Designing a minibinder against a Deinococcus roseus glycosyl hydrolase

The target was an alpha-amylase family glycosyl hydrolase from Deinococcus roseus, possibly just one domain of it, and the starting design was a 74-residue minibinder. All structures and outcomes here were computed, and none was measured in an assay.

Target sequence: MLKRRGLIALLTLALAACSQQTAPVSPSQIDQQTISGTNIDTWRKQVIYLLIPDRFSNGNTANDNAGAANCFDPASGTKFHGGDLQGVRNKISYIKSLGATTVWTTPVYKQVGLVGSSCGYHGYWANFTNNAADTSVEPKLGSSSDLTGLISDLHLPANNMKFMMDMVVNHAGYGATVASTNPTWFHSNCTGNDITCPLSGLPDFA

Starting design: GLRIESLPSMMRITGKKGPAEVYWPLARDDDGRRQLVIEVYRRGEWTRYRINADNPNVRRLFMRVLREVIAELN

Predicted complex (target, then binder):
């Protein structure tokens, strides 16, 4: 146990050091072209089930009060009600039984805290920070492993479902300005729990 | 040419100038090398980005594409 924990801590330091020591990626490693057609026609045939994770199903009550204070209140129409990513995972067979072939969630990344009497239960009040200690998934909705688990479950042959993630970057007025975080937001080192890791997490989706 | 192997997920990004749809199928080229093919639909046009999927920086390169798309949307 202790040696294994020491090895894990050492590997974490090595990964952080490697990430800090890696040269910047360059555009020459990306072949870019304008195209007239695409291989995405199968997406046009999908039956999409849109959900707000907070309002769908509470699969893990332990996360209800995680993260920002005063944002969990099932009696408030403008605060979190406890629905989460585990709740979505628990209900995949239900969603499939409705004839849906794709799950589309509202954004799941970290939200701002209390704004007046309201919180970002809907996912559209992003709180992007330039800090490796911040989680990329909203703590009241779960963790990055809950998100990758949901995607993996949807993709199982028995389900054969697709996943559509929503991201909104035009909302600069709620205490976290995308413009103030843009220069360094997408340059941060990837940690296992950073939402940018799952979004860029190829081959995690394969 | 490219042979598409999977296309299970996509992302819709909305900025001040409107939305973009981002897809990232995995494919193989004629030599069997894995390619990450990122296809972006915006304002009726498709842009394709191709990255060697075995590149150890493939995640950072994907994030660079996303940042460029976001910058264009704002």
């Amino acid at each position: 146990m202790l040696k294994r924990r020491g090895l894990i801590a050492l590997l974490t330091l090595a990964l952080a050091a490697c990430s800090q020591q890696t040269a910047p990626v360059s555009p020459s490693q990306i072949d870019q072209q304008t195209i007239s057609g695409t291989n995405i026609d199968t997406w046009r045939k999908q039956v999409i089930y849109l959900l707000i994770p907070d309002r769908f199903s509470n699969g893990n009550t332990a996360n209800d009060n995680a993260g920002a204070a005063n944002c969990f209140d099932p009696a408030s129409g403008t605060k979190f009600h406890g629905g989460d990513l585990q709740g979505v995972r628990n209900k995949i067979s239900y969603i499939k039984s409705l004839g849906a072939t794709t799950v589309w969630t509202t954004p799941v990344y970290k939200q701002v805290g209390l704004v007046g009497s309201s919180c970002g239960y809907h996912g559209y009040w992003a709180n992007f920070t330039n800090n490796a200690a911040d989680t990329s998934v909203e703590p009241k909705l779960g963790s990055s492993s809950d998100l990758t688990g949901l995607i993996s479950d949807l993709h199982l042959p028995a389900n054969n479902m697709k996943f559509m993630m929503d991201m909104v970057v035009n909302h600069a007025g709620y205490g976290a300005t995308v413009a103030s975080t843009n220069p360094t937001w997408f340059h941060s080192n990837c940690t296992g729990n950073d939402i940018t890791c799952p979004l860029s997490g190829l081959p995690d989706f394969a | 040419g490219l042979r598409i192997e999977s296309l299970p997920s996509m992302m819709r990004i909305t900025g001040k100038k409107g939305p973009a749809e981002v897809y990232w199928p995995l494919a193989r080229d004629d030599d069997g090398r894995r390619q990450l093919v990122i296809e972006v639909y915006r304002r009726g046009e498709w842009t394709r980005y191709r990255i060697n999927a075995d590149n150890p920086n493939v995640r950072r390169l994907f994030m660079r594409v996303l940042r460029e798309v976001i910058a264009e949307l704002n």

The binder had four strands and a helix. Its first strand formed backbone hydrogen bonds with target F163, M165, M167 and V169, and its fourth did the same with target D31, Q33 and I35. Around these pairings, binder Y23 rested against target I40 and W43, binder W24 met target L202 and F205, and the helix covered target V25, P27 and I30. Each variant was made from the best design so far and compared with it.

1. L61V seemed to leave predicted affinity about intact. From the binder's helix, the leucine had touched target V25, Q29 and I30, whereas the shorter valine reached only I30 in a shifted pose. Keeping a hydrophobic group against I30 may have been enough here. The starting design remained the best so far.

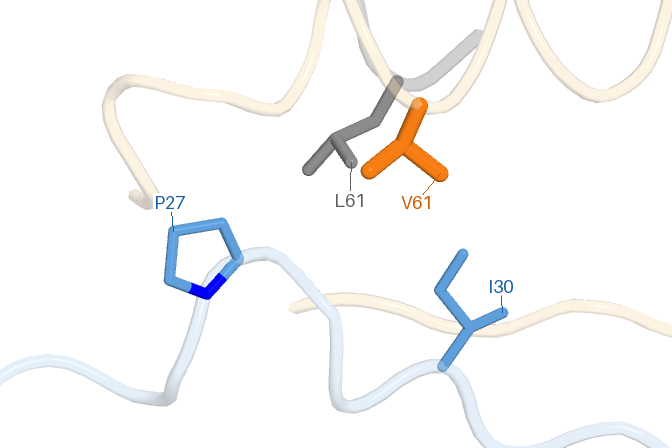
L61V near target P27 and I30, with the old binder laid onto the new pose; in the close-ups, old side chains are gray, new ones orange and target residues blue. Only one of the repeated predictions is pictured each time, with dashes for its possible hydrogen bonds; a bond that most other predictions lack is treated as absent in the text.

2. R12K with R50Q had essentially no effect on predicted binding. In the first strand, the lysine kept the arginine's contact with target M164 and its backbone bonds to M165 and M167. In the fourth, the glutamine kept the backbone bond to target D31. Strand pairing uses main-chain atoms, which probably explains the tolerance. Neither mutation was kept.

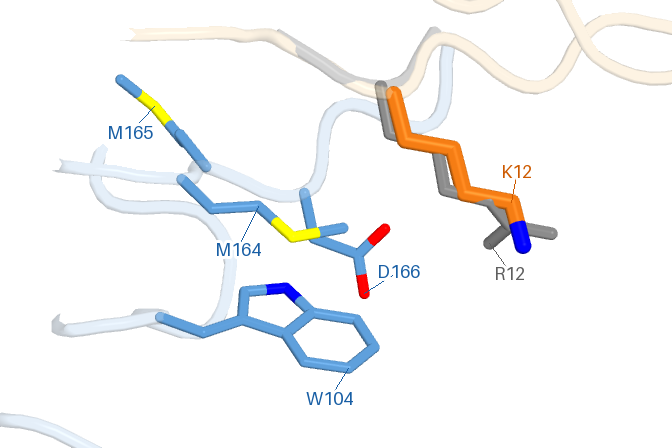
R12K beside target W104, M164, M165 and D166.

3. The binder was altered by R12K, L26K and E39M, and its predicted grip loosened. The model could not place this variant reliably, so its new contacts are unknown. Previously, E39 in the third strand had touched target I35 and hydrogen-bonded to T38, while L26 in the second had only grazed target A206. Since R12K had just been tolerated, suspicion fell on the other mutations or the combination. All were discarded.

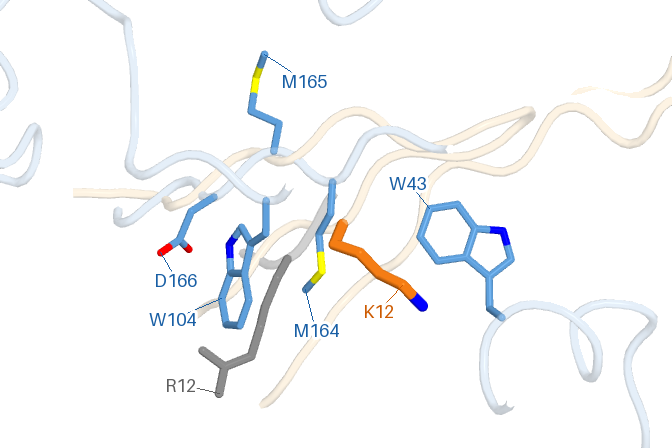
R12K, with the variant laid onto the earlier design's pose, near target W43, W104, M164, M165 and D166.

4. R12E, Y23N and N57D rendered the binder less potent in the prediction. Again no dependable pose emerged. Y23N removed an aromatic ring from target I40 and W43, N57D put a charge in a loop that had touched target V25, and R12E reversed a charge near target D166. Lost packing and charge repulsion are both plausible causes, but they could not be separated. The starting design stayed in place.

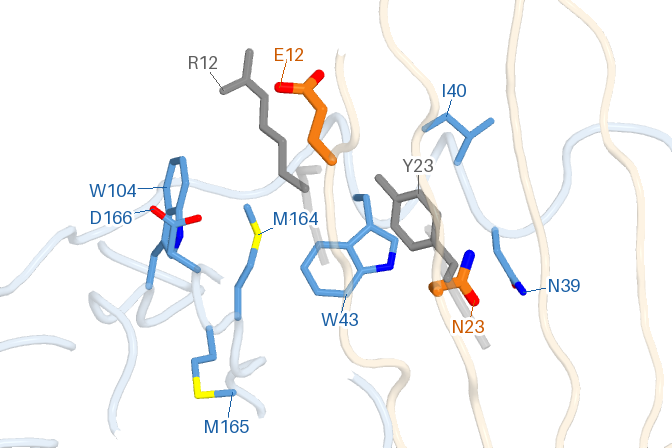
R12E and Y23N with target N39, I40, W43, W104, M164, M165 and D166.

5. W24I seemed to enhance predicted affinity greatly. The tryptophan, in the second strand, had lain against target L202 and F205, yet the isoleucine made no consistent target contact, and the pose shifted. No new contact explains the gain. Perhaps the bulky ring had held the complex in a poorer arrangement, which a compact hydrophobic residue suited to strands allowed it to leave. This became the best design so far.

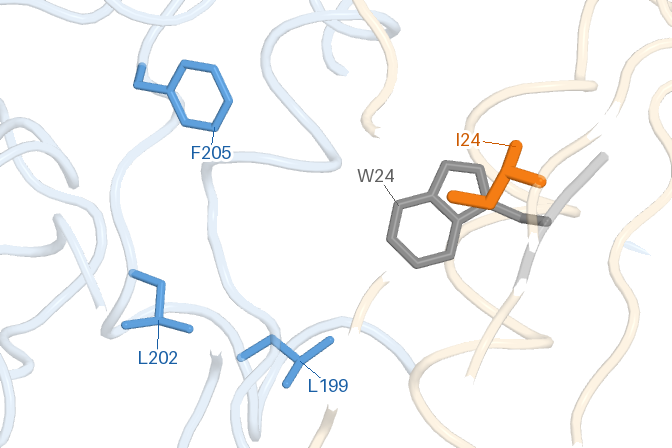
W24I with target L199, L202 and F205.

6. S9V, P25Y and L26R together were favorable for predicted binding. In the first strand, S9 had touched target W43 and K162 and hydrogen-bonded to H155 and F163. As the pose moved, the valine traded these for hydrophobic contact with target I151 and L202. Second-strand positions 25 and 26 had made no lasting contact, but now the tyrosine brushed target N39 and the arginine met A206. Replacing proline, which lacks a backbone amide hydrogen, may also have helped that strand. No single mutation could be credited, and all three were carried forward.

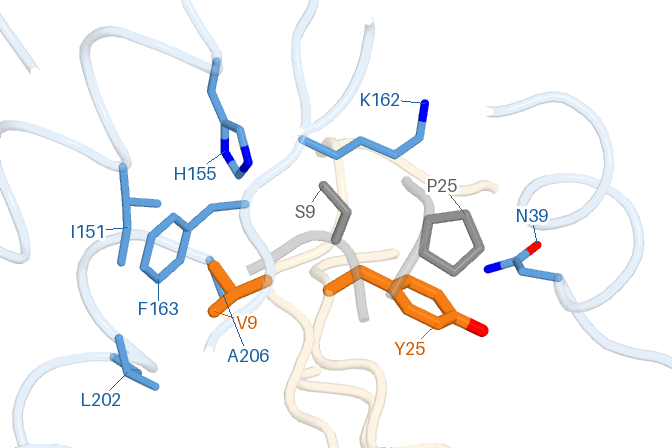
S9V and P25Y with target N39, I151, H155, K162, F163, L202 and A206.

7. The binder was changed by Y25L and R48S, and its modelled hold weakened. The leucine settled against target I40, whereas the tyrosine had skimmed N39. In the fourth strand, the serine preserved the backbone bond to target Q33 and the contact with I35. Nearby, however, binder R50 lost its salt bridge to target D31. That indirect loss may have mattered, as the mutated positions showed little damage themselves. The variant was set aside.

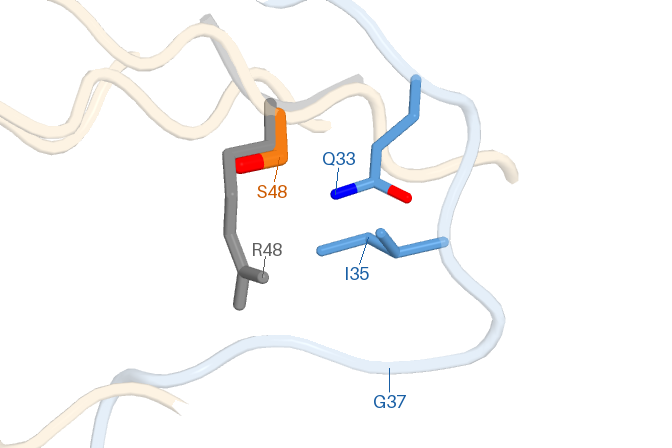
R48S beside target Q33, I35 and G37.

8. Y25R and L61V made the binder far less potent by prediction. The arginine only grazed target L7 and N39, and the valine kept target Q29 and I30 but lost F186. The pose shifted, moving binder V9 off target I151 and L202. L61V alone had been harmless, which points toward Y25R, though that earlier test was in a different background. Neither was retained.

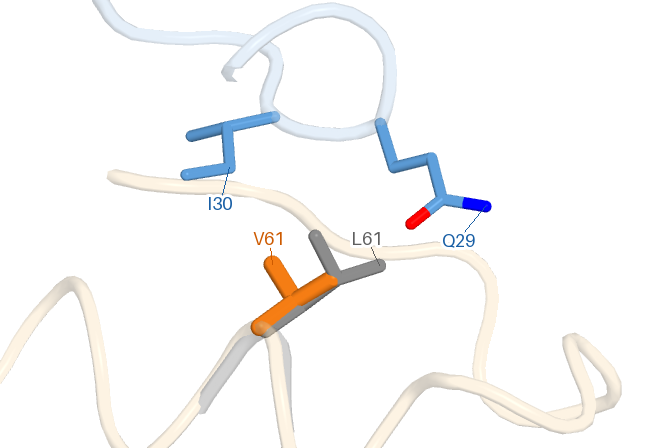
L61V near target Q29 and I30, with the old binder laid onto the new pose.

9. T14I and E21I appeared to raise predicted affinity. At the end of the first strand, I14 kept the threonine's backbone bonds to target M167 and V169, extended the pairing to N170, and touched V168. In the second strand, I21 reached target M164, where the glutamate had found no regular partner. Isoleucine suits both strand geometry and these nonpolar neighbors, so either mutation may have helped. The pose also shifted, bringing binder V9 and M11 against target L11. Both mutations joined the best design so far.

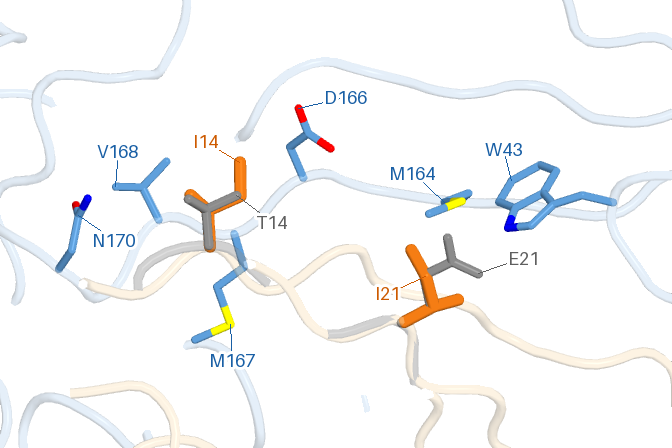
T14I and E21I with target W43, M164, D166, M167, V168 and N170, the old binder laid onto the new pose.

10. M10L, Y49E and R59Y were unfavorable for computed binding. L10 kept the first strand's backbone bonds but exchanged side-chain contact with target F163 for W43. E49, in the fourth strand, gained a hydrogen bond to target Q32, although it placed a charge beside hydrophobic I30. On the helix, Y59 lost the arginine's contact with target L13. The pose moved as well, so the cost could have had several sources. None was kept.

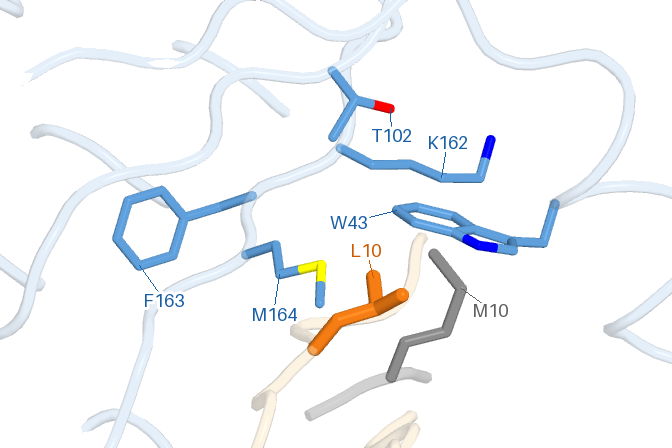
M10L among target W43, T102, K162, F163 and M164.

11. The binder was trimmed by R64A, and its predicted grip stayed much as it was. The helix arginine had stretched across target V25, P27 and I30, while the alanine made only glancing contact with V25. Those contacts apparently contributed little, perhaps because binder L61 and V65 also covered I30. The best design so far retained R64.

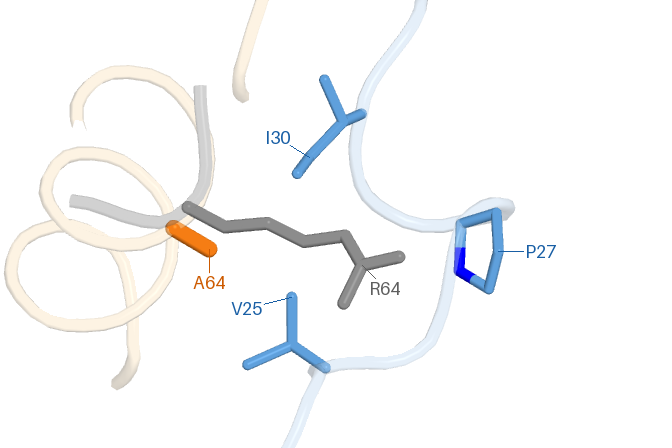
R64A with target V25, P27 and I30.

12. P8Y and N74S left the binder much less potent in the model. The proline, just before the first strand, had nestled against target I40 and K162. The tyrosine kept the backbone bond to target H155 but reached toward L202 and P203, and binder L7 lost target H155 and N160 as the pose shifted. At the binder's C-terminus, the serine lost the asparagine's hydrogen bond to the target V169 backbone. Either a disturbed loop or that lost bond could explain the drop. The variant was discarded.

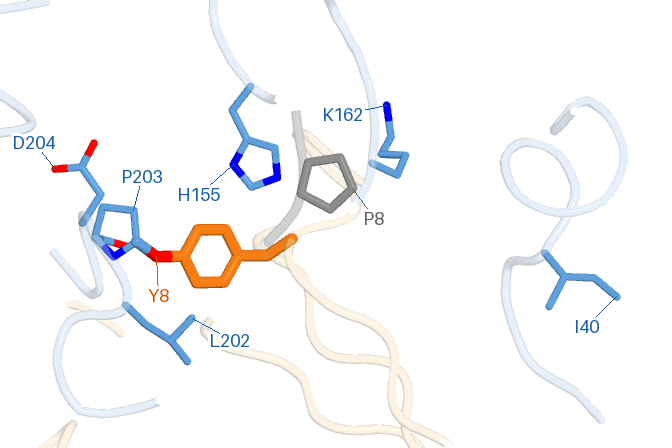
P8Y with target I40, H155, K162, L202, P203 and D204.

13. I21A, L61F and N74Y seemed to diminish predicted affinity. The alanine no longer reached target M164, and the phenylalanine kept target Q29 and I30 but lost V25. Y74 gave up the bond to target V169 for bonds to the N170 and G173 backbone and broad contact along that loop. The pose changed, and binder V9 and M11 left target L11. The tyrosine's extensive contacts evidently did not rescue the combination, which was dropped.

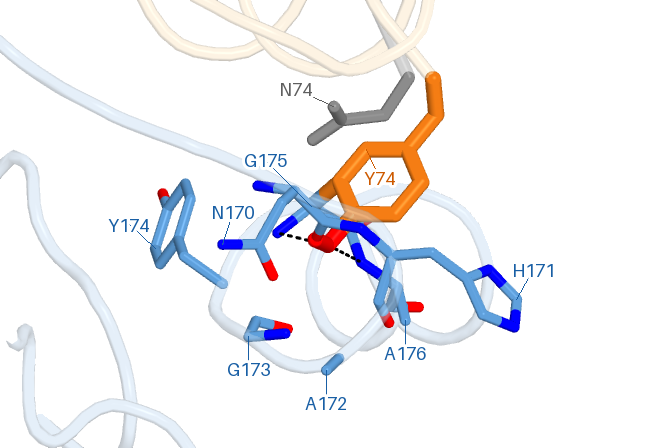
N74Y along target N170 to A176, with the old binder laid onto the new pose.

14. W46M, R50Y and R67L proved unfavorable in the prediction. The fourth strand kept its backbone pairing, but M46 lost the tryptophan's reach to target G37 and T38, and Y50 replaced the salt bridge to target D31 with a hydrogen bond to Q33. On the helix, L67 lost the arginine's contact with target A17 and its bond to T22. The pose shifted too. Side chains thus appeared to matter even with the pairing intact, though no one loss was isolated. None of these mutations was adopted.

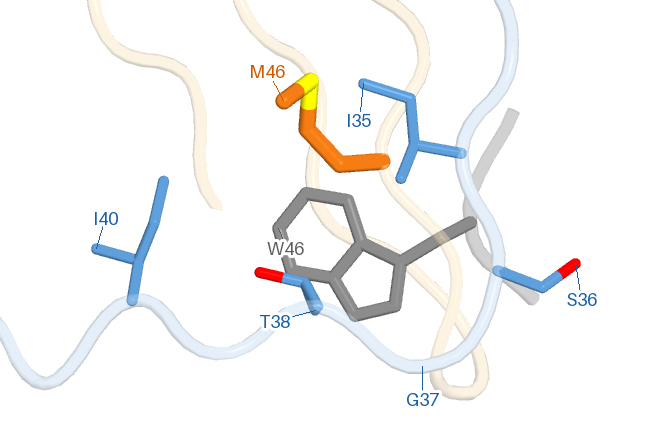
W46M beside target I35, S36, G37, T38 and I40.

15. The binder was modified by I24E, and its expected hold slackened. In the current pose, the isoleucine rested against target L7, whereas the glutamate only brushed target I8. Binder R26, R34 and L36 also lost contacts with target R4 and L2. A carboxylate probably suits this hydrophobic helix poorly. Together with W24I, this suggested that position 24 favored a nonpolar side chain of moderate size, and the isoleucine stayed.

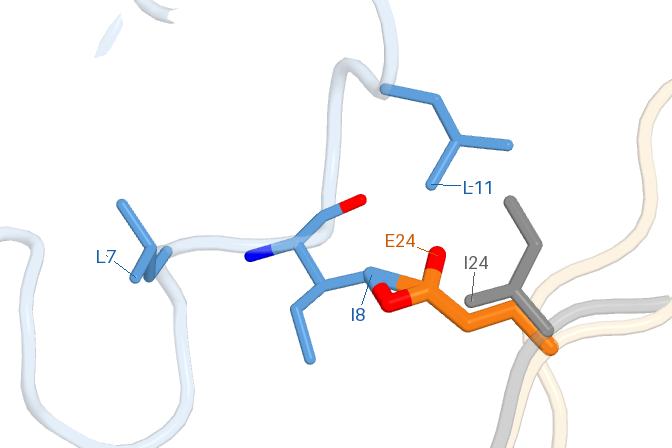
I24E near target L7, I8 and L11.

16. E39T rendered the binder neither clearly more nor less potent in the prediction. The glutamate had touched target I35 and T38 and hydrogen-bonded to T38, while the threonine leaned on I40 instead. Binder R48 gained a hydrogen bond to target Q33. The bond to T38 therefore looked dispensable or easily offset. The mutation was not carried forward.

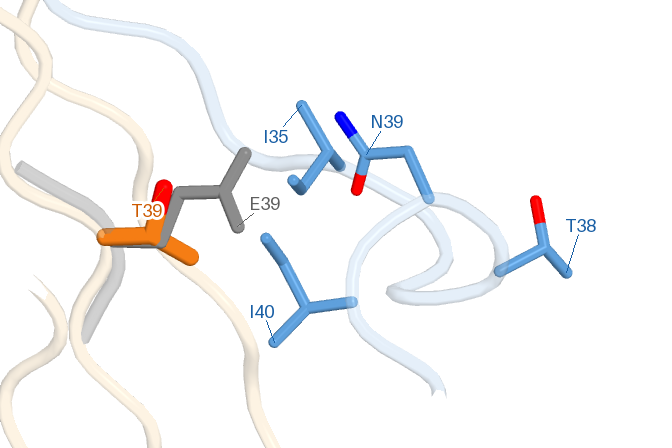
E39T with target I35, T38, N39 and I40.

The best design overall was variant 9, carrying S9V, T14I, E21I, W24I, P25Y and L26R. It was predicted to bind far better than the starting design, and its interface was modelled with confidence.

Final design: GLRIESLPVMMRIIGKKGPAIVYIYRARDDDGRRQLVIEVYRRGEWTRYRINADNPNVRRLFMRVLREVIAELN

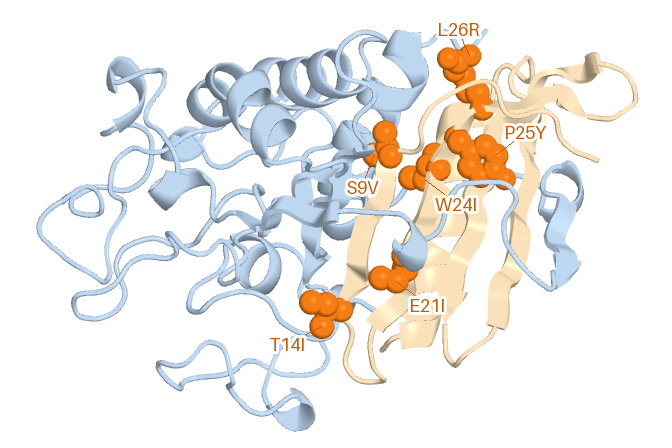
The whole final complex, with the target pale blue, the binder pale orange and side chains that differ from the start as orange spheres.

For this target, the predictions favor a binder that pairs along two backbone segments: binder positions 10, 12 and 14 with target F163 to N170, and positions 46, 48 and 50 with target D31 to I35. They also favor compact hydrophobic side chains beside these pairings. The clearest case is isoleucine at 24, by target L7. Isoleucines at 14 and 21, against target V168 and M164, and valine at 9, against target L11, were supported only in combinations, as were Y25 and R26.

Variants that replaced several residues at once suggest, less firmly, keeping binder P8 by target I40 and K162, an aromatic residue at 25, W46 over target I35 to T38, R50 opposite target D31, and N74 bonded to target V169. Positions 39 and 64 tolerated smaller residues. The predictions argue against tryptophan or glutamate at 24, and against trusting a large aromatic residue merely because it touches more of the target.